# Editing a minibinder against a bacilliredoxin

Our target was a BrxA/BrxB family bacilliredoxin from Flavobacteriales: MYPKDLYEPMKYDLVKHGFEDLKTSEEVEKFMSKEGLSILIVNSVCGCAAANARPAVKNSLNSVNRPKNLGTVFAGVDREAVDMARKYMLPFPASSPSIAIFKDGKLVHMIERHNIEGREMEDITSDIVSVYDKNSF

We began with this 85-residue minibinder: HLSLYEFAKELMKKYKEDGDEYDLEPIVDLADFLIYNRENGDESIQNISDEEFKELMRMFADIFEKQGDKTYGEDEKRIKKFLYN

The predicted pose of the binder on its target:
């Protein structure tokens, strides 16, 4: 959909920190079948993904309780994967960027675009880390 | 090899022609990308002139205004800021 030159660096920004770039429904289903704590970021070209969401999820990896399973889908690029991931995020409506945290494949927390946009990266990181801490057992 | 300006126009033209609702999310995200990078002076969009940028903002505003109950209020506000500065 978007030119490859636009979104590839945005994918790499997460991939270089260990996020699995999920491109198909099957890849998402496999990711969601993993046990334990998982974080899934719906990546986006938008400014609040660049300034806030991606930095926040990367910064959260400094937590001792960080998830084993790190994944990402890209809104507007990998439609099949994004559609599948959002089925696991119901009843939340589609939102990009968004940050979802799962325990054993079940959604335990969602941070939607409206709670990313206009917030400091550090505050979003704090929210994420709090969820990690509450679900580490 | 379309420029980002040309790509944005083609994406919105396609949406206007076929009404595929799944194209709205990439359009909304692209509008935010352009506004954000213009505000921050990012070199990724420095080849888009002020006139071209305003043209794109008018096209985005037209699409978002026609959504009715699916308003993109914050994106519309930022667009209008650029159109009427």
């Amino acid at each position: 959909m978007y030119p490859k030159d636009l979104y590839e660096p945005m994918k790499y920004d997460l991939v270089k920190h260990g996020f699995e770039d999920l491109k198909t429904s099957e890849e998402v289903e496999k990711f969601m079948s993993k046990e334990g704590l998982s974080i899934l970021i719906v990546n986006s070209v938008c400014g609040c993904a660049a300034a806030n969401a991606r930095p926040a999820v990367k910064n959260s990896l400094n937590s001792v309780n960080r998830p084993k399973n790190l994944g990402t889908v890209f809104a507007g690029v990998d439609r099949e994967a994004v559609d599948m991931a959002r089925k696991y995020m119901l009843p939340f409506p589609a939102s990009s960027p968004s940050i979802a945290i799962f325990k054993d494949g079940k959604l335990v927390h969602m941070i939607e675009r409206h709670n990313i946009e206009g917030r400091e990266m550090e505050d979003i990181t704090s929210d994420i880390v709090s969820v990690y801490d509450k679900n580490s057992f | 090899h379309l420029s980002l300006y040309e790509f944005a126009k083609e994406l919105m033209k396609k949406y206007k022609e076929d009404g595929d609702e799944y194209d709205l999310e990439p359009i909304v995200d692209l509008a935010d990308f352009l506004i954000y990078n213009r505000e921050n002076g990012d070199e990724s969009i420095q080849n888009i002139s002020d006139e071209e940028f305003k043209e794109l903002m008018r096209m985005f505003a037209d699409i978002f205004e026609k959504q009715g109950d699916k308003t993109y209020g914050e994106d519309e506000k930022r667009i209008k800021k650029f159109l009427y500065n």

Let's start with the site. On the target, it took in a largely hydrophobic patch from M1 to M10, the stretch from S44 to A51, a loop around G76, and a polar region including R79, R86, S96, R113 and E117. The binder met this surface mainly through helix 2, with F7 from helix 1 resting on target M1, Y2 and P3.

Nothing was measured in a lab: every structure and every outcome was a computed prediction. Each trial edited the best design so far, which we'll call the parent.

## Trial 1: Q46K, R58E and E74Y

Binder Q46 and E74 sat in loops and R58 in helix 3, none in steady contact with the target. The variant scored above the starting design and became the parent.

Only Y74 reached the target, grazing R113. Elsewhere, binder E25 and Y72 gained packing on target A75 and A94, while some polar contacts were lost, including binder D20's salt bridge to R79. These shifts offered no clear explanation.

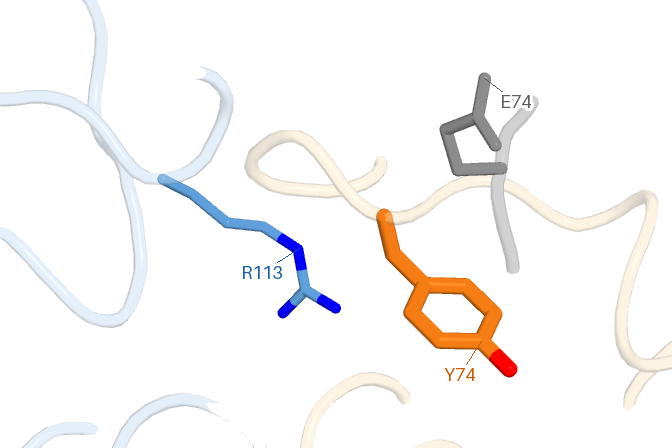
E74Y near target R113, with the old binder laid onto the new pose; the old side chain is gray, the new one orange and the target residue blue. These views use one predicted model apiece and draw its polar contacts as dashes; the text counts only contacts that most of the models share.

## Trial 2: Y36V and Y74W

Binder Y36, in helix 2, lay against target G47 and A51, while Y74 brushed R113. The modelled interface deteriorated, and the parent stayed.

V36 reached G47 but not A51, and W74 made no lasting contact. Valine may have been too short to replace the ring, though neither edit was tested alone.

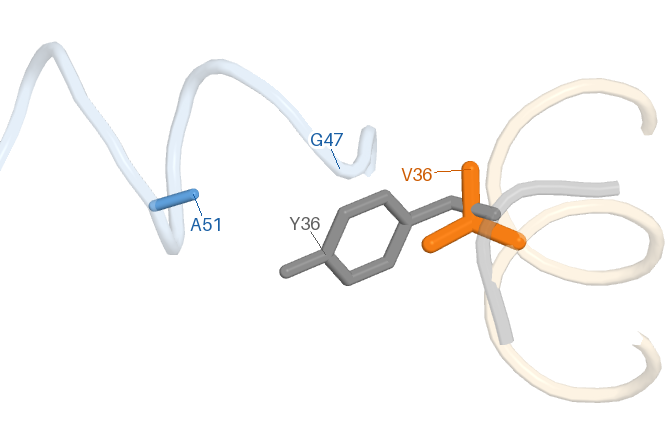
Y36V beside target G47 and A51.

## Trial 3: D32N and Y36R

Binder D32, also in helix 2, touched target C46, hydrogen-bonded to the G47 backbone and formed a salt bridge with R113, close to the like charge of E117. Binder Y36 covered G47 and A51. The predicted effect was strongly negative, and both edits were dropped.

The binder could no longer be placed reliably. Removing a negative charge and adding a positive one may have suited the surroundings of target R113 poorly.

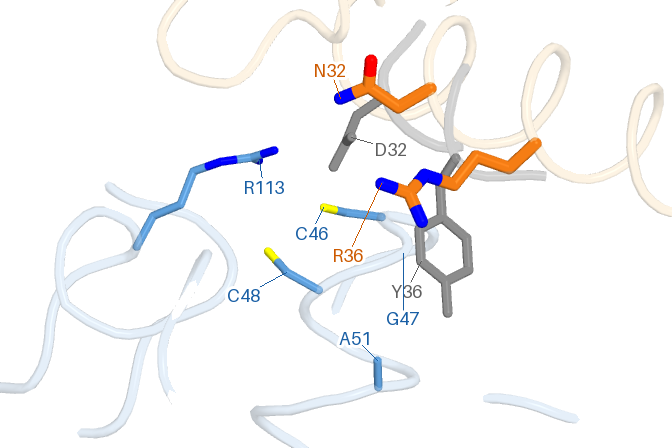
D32N and Y36R with target C46, G47, C48, A51 and R113.

## Trial 4: P26A and V28A

In helix 2, binder P26 nestled against target Y2 and G76, with a backbone hydrogen bond to Y2. Binder V28 had no steady partner. The modelled interface improved, and both edits went forward.

A26 kept the Y2 contacts. Binder Y22 now lay on target G76 and bonded to its backbone, and D20 regained R79, although binder R78 lost its salt bridge to E117. Replacing the rigid proline may have let the helix settle, but V28A could also have contributed.

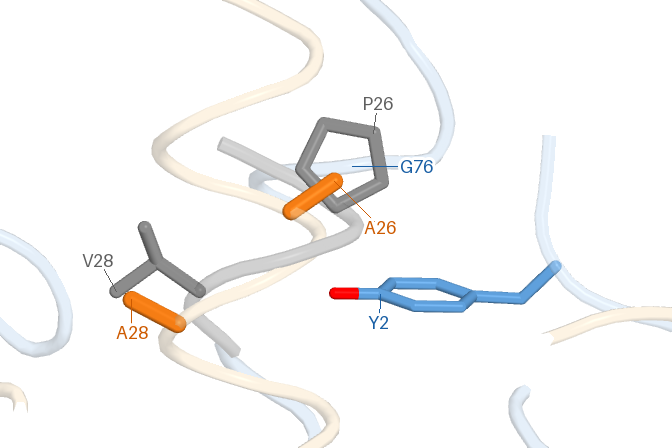
P26A and V28A with target Y2 and G76.

## Trial 5: A26E, D29M and D32Y

In this parent, binder A26 touched target Y2, D29 hydrogen-bonded to S44 and S96, and D32 held C46 and G47. Both aspartates paired with target R113. The variant scored far below the parent and was discarded.

No dependable pose emerged. Plausibly, larger side chains crowded the site while removing the aspartates' polar bonds.

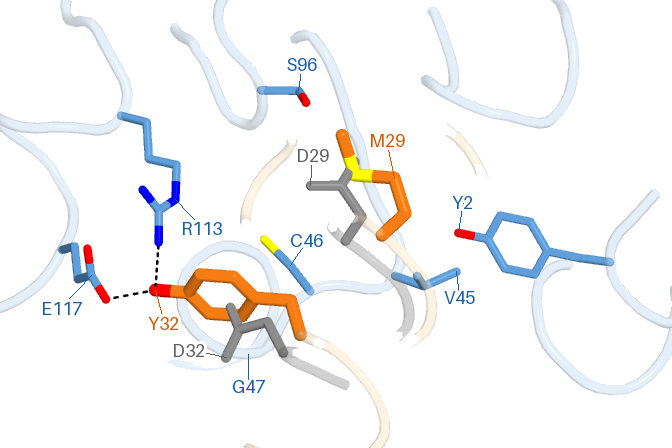
D29M and D32Y with target Y2, V45, C46, G47, S96, R113 and E117.

## Trial 6: D29N

Here a single edit turned an acid into an amide, where binder D29 met target S44, S96 and R113. It was expected to enhance affinity, and it joined the parent.

N29 hydrogen-bonded to all three partners, so the salt bridge was dispensable. Asparagine has nearly the same shape and both donates and accepts hydrogen bonds. It may also have been easier to bury than a charge.

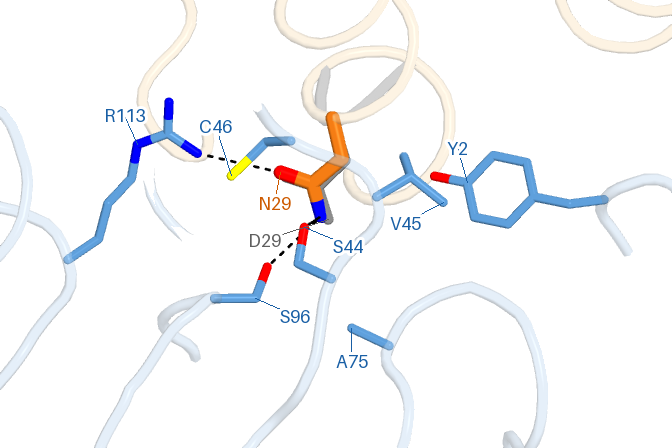
D29N among target Y2, S44, V45, C46, A75, S96 and R113.

## Trial 7: Y22W and F33H

Consider two rings on helix 2. Binder Y22 hydrogen-bonded to the target backbone from G76 to R79, and F33 rested on target L6, M10 and V45. These edits were expected to hurt and were not kept.

W22 left the loop for target M1. H33 bonded to the V45 backbone but lost M10, and binder N29 lost its bonds to S44 and R113. The tyrosine hydroxyl and the hydrophobic phenyl ring may both have been missed.

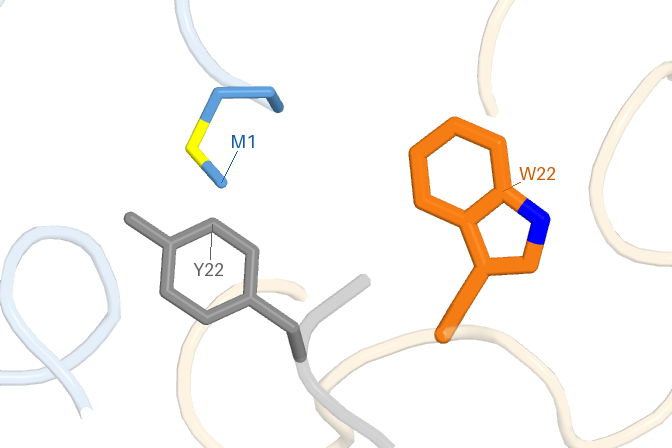
Y22W with target M1, the old binder laid onto the new pose.

## Trial 8: A26V, L30E and R78Y

Binder A26 and L30 both leaned on target Y2, while R78, in helix 4, only skimmed E117. The modelled interface deteriorated sharply, leaving the parent in place.

The binder's placement became uncertain, so we can only guess why. A branched side chain and a new charge may have fitted badly against the ring of target Y2.

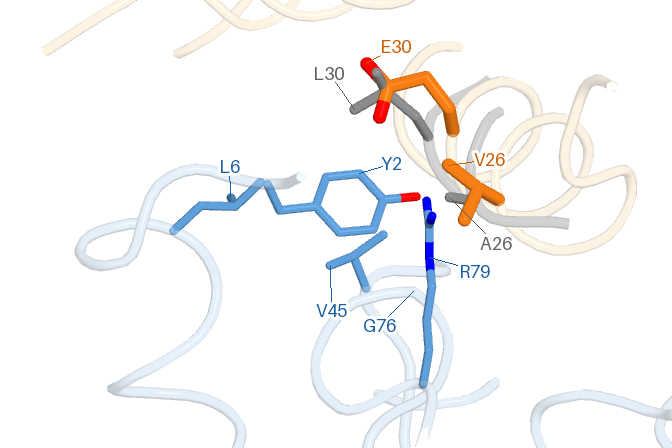
A26V and L30E with target Y2, L6, V45, G76 and R79.

## Trial 9: Y15F and K77R

Binder Y15, in helix 1, and K77, in helix 4, had no steady target contacts. The variant scored about level with the parent, which was retained.

Neither new residue engaged the target, as one might expect of conservative edits outside the interface.

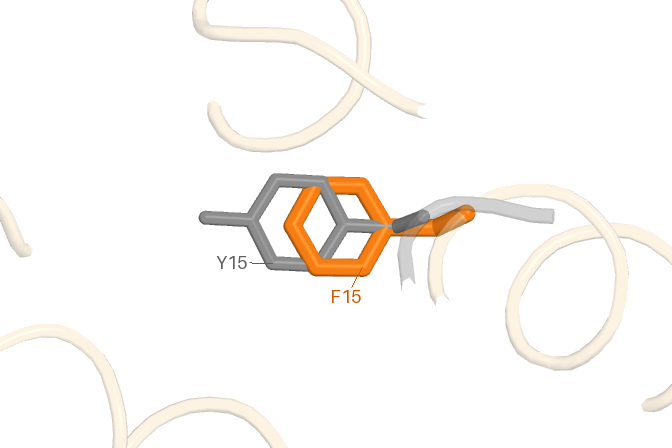
Y15F, with no target residue close enough to draw.

## Trial 10: L4W and D32V

Binder L4, in helix 1, grazed target L6, and D32 engaged C46, G47 and R113. The pair was expected to reduce affinity greatly and was set aside.

W4 gained packing on target P3 and L6. V32 kept C46 but lost the hydrogen bond and salt bridge, and neighbouring N29 let go of S44 and R113. Extra packing apparently could not replace that polar network.

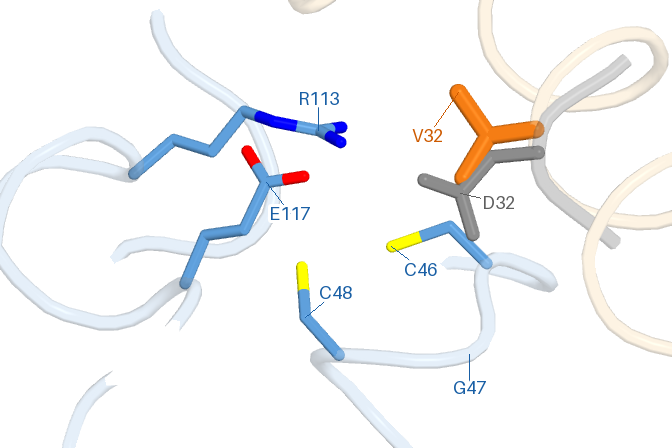
D32V with target C46, G47, C48, R113 and E117.

## Trial 11: L4V, D20E and L30W

Binder L4 lightly touched target L6, the loop residue D20 paired with R79, and L30 sat against Y2. This variant fell far below the parent and went no further.

V4 and E20 made no steady contacts. W30 reached both Y2 and L6, but binder Y22 lost its hold on G76 and V77. The bulky ring may have shifted the helix, and the missing salt bridge may have added to the cost.

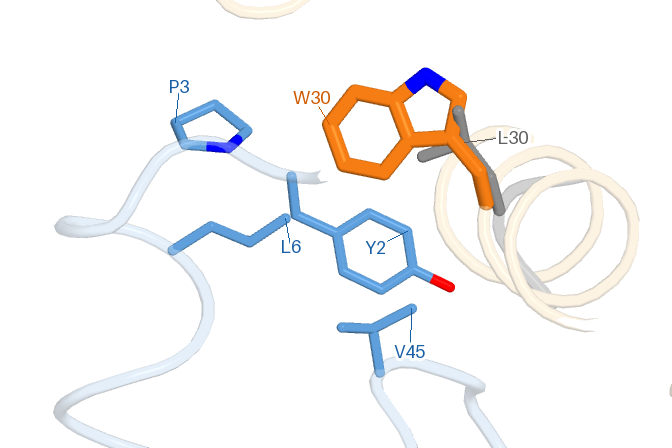
L30W with target Y2, P3, L6 and V45.

## Trial 12: E25S, A26I and Y36D

Along helix 2, binder E25 formed a salt bridge with target R86 and a hydrogen bond with S96, A26 met Y2, and Y36 covered G47 and A51. The edits were expected to hurt badly, and the parent stood.

There was no trustworthy pose to inspect. Losing an acid and a ring, with added bulk at position 26, probably disturbed several contacts at once.

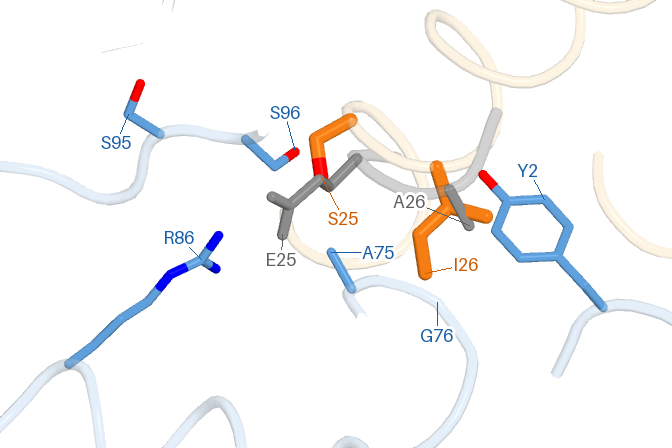
A26I and E25S with target Y2, A75, G76, R86, S95 and S96.

## Trial 13: Y22Q, A26F and G73Y

Binder Y22 held the target's G76 loop, A26 bonded to Y2, and the loop residue G73 brushed R113. The predicted effect was negative, so nothing was carried forward.

Q22 contacted target R79, V82 and D83, F26 moved to V45, G76 and V77, and Y73 still only brushed R113. Binder positions 26 and 30 both lost Y2, suggesting that the new contacts displaced more useful ones.

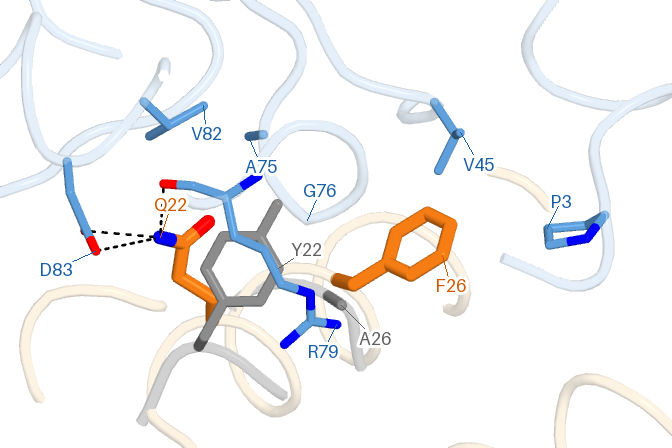
Y22Q and A26F with target P3, V45, A75, G76, R79, V82 and D83.

## Trial 14: D20A, F33Q and G73R

Binder D20 paired with target R79, F33 covered L6, M10 and V45, and G73 skimmed R113. The modelled interface deteriorated severely, and the edits were dropped.

A20 and R73 had no steady partners, and Q33 turned to target C46 and the G47 backbone. Giving up both the hydrophobic patch and a salt bridge was the likely cause.

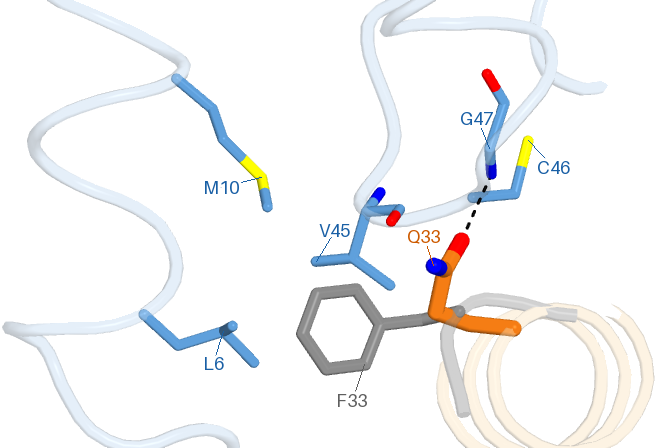
F33Q with target L6, M10, V45, C46 and G47.

## Trial 15: E25V and Y72F

Binder E25 bonded to target R86 and S96, while the loop residue Y72 just reached A94 and R113. The variant scored far below the parent, which stayed.

F72 settled against R113, but V25 only grazed Y2 and S96. The glutamate's lost bonds seemed the likelier explanation, although that edit was not isolated.

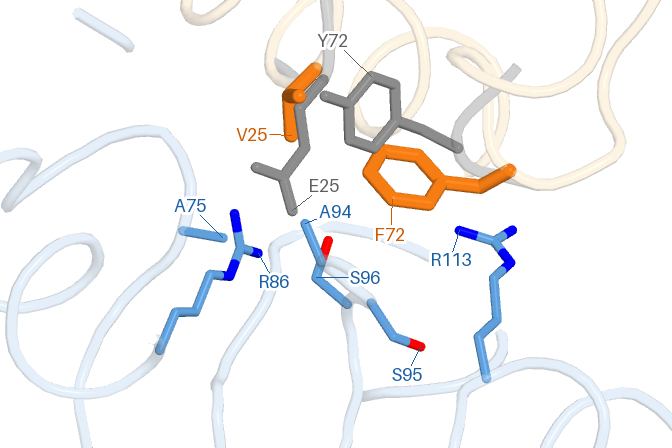
E25V and Y72F with target A75, R86, A94, S95, S96 and R113.

## Trial 16: N37A and F82Y

Neither binder N37, in helix 2, nor F82, in helix 4, made steady target contact. The predicted effect was positive, and this variant became the parent.

Both new residues stayed off the target, yet binder N29 gained packing on C46, and Y36 on A50. Alanine favors helices and may have steadied helix 2, but the contacts did not reveal which edit mattered.

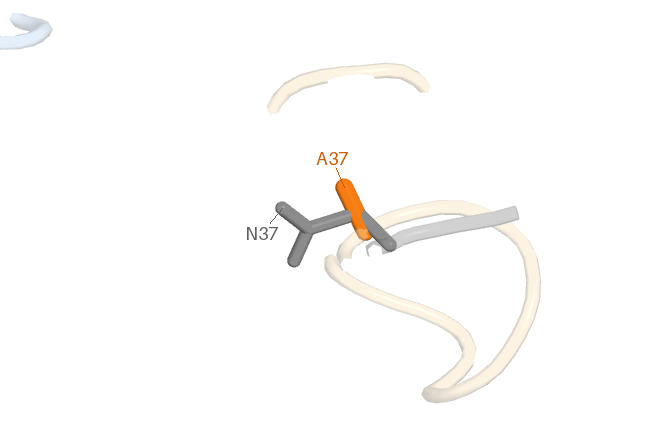
N37A, with no target residue near enough to show.

## Trial 17: E17D, A26N and D32S

Binder E17, in helix 1, had no steady partner, A26 met target Y2, and D32 engaged C46, G47 and R113. Predicted affinity was essentially unchanged, and the parent was kept.

N26 retained Y2 and bonded to the G76 backbone, while binder Y22 lost bonds to that loop. S32 gave up the salt bridge but kept C46 and the G47 hydrogen bond. That bond may have mattered more than the charge, unless the other edits compensated.

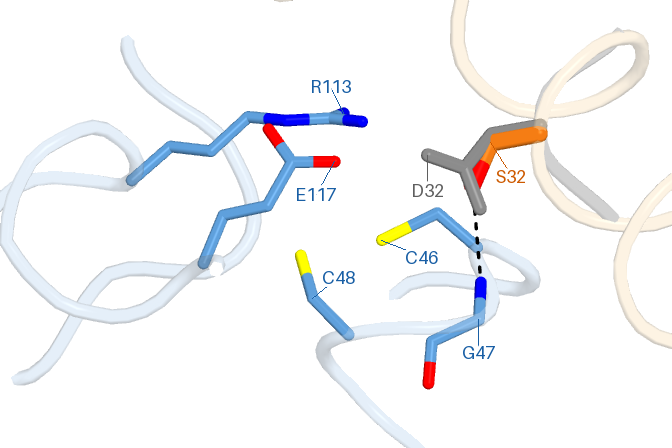
D32S with target C46, G47, C48, R113 and E117.

## The design with Q46K, R58E, E74Y, P26A, V28A, D29N, N37A and F82Y

The best design came from trial 16. It scored far above the start, with a confidently predicted interface.

Its sequence was: HLSLYEFAKELMKKYKEDGDEYDLEAIANLADFLIYARENGDESIKNISDEEFKELMEMFADIFEKQGDKTYGYDEKRIKKYLYN

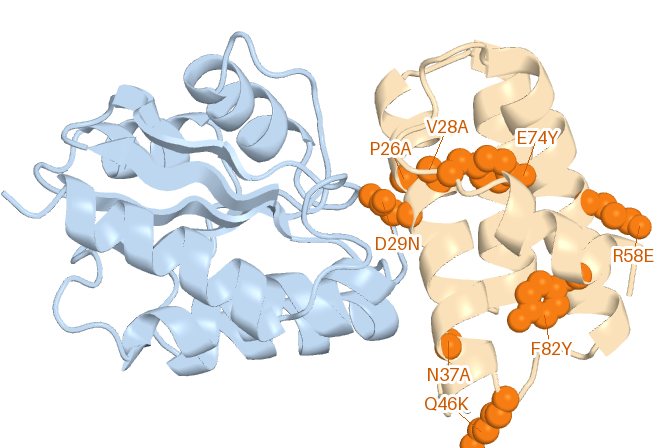
The whole final complex, with the target pale blue, the binder pale orange and side chains that differ from the start as orange spheres.

So what did this target want? The predictions favored a helix 2 with hydrophobic and polar side chains in particular places. On the hydrophobic side, that meant binder F33 on target L6, M10 and V45, L30 on Y2, and Y36 across G47, A50 and A51, supported by the unedited F7 of helix 1. Alanine suited position 26, and asparagine was tolerated in one combination.

On the polar side, they favored binder Y22 against the G76 loop backbone, the acids D20 and E25 facing target R79 and R86, and a neutral N29 among S44, S96 and R113. Position 32 appeared to need a short side chain, aspartate or serine, bonded to the G47 backbone.

The predictions disfavored combinations that put bulky, branched or charged residues at binder position 26, glutamate or tryptophan at 30, or hydrophobic residues at 32. The same went for replacing D20, E25 or the rings at 22, 33 and 36. Only D29N was tested alone, so the other preferences remained inferences from grouped edits.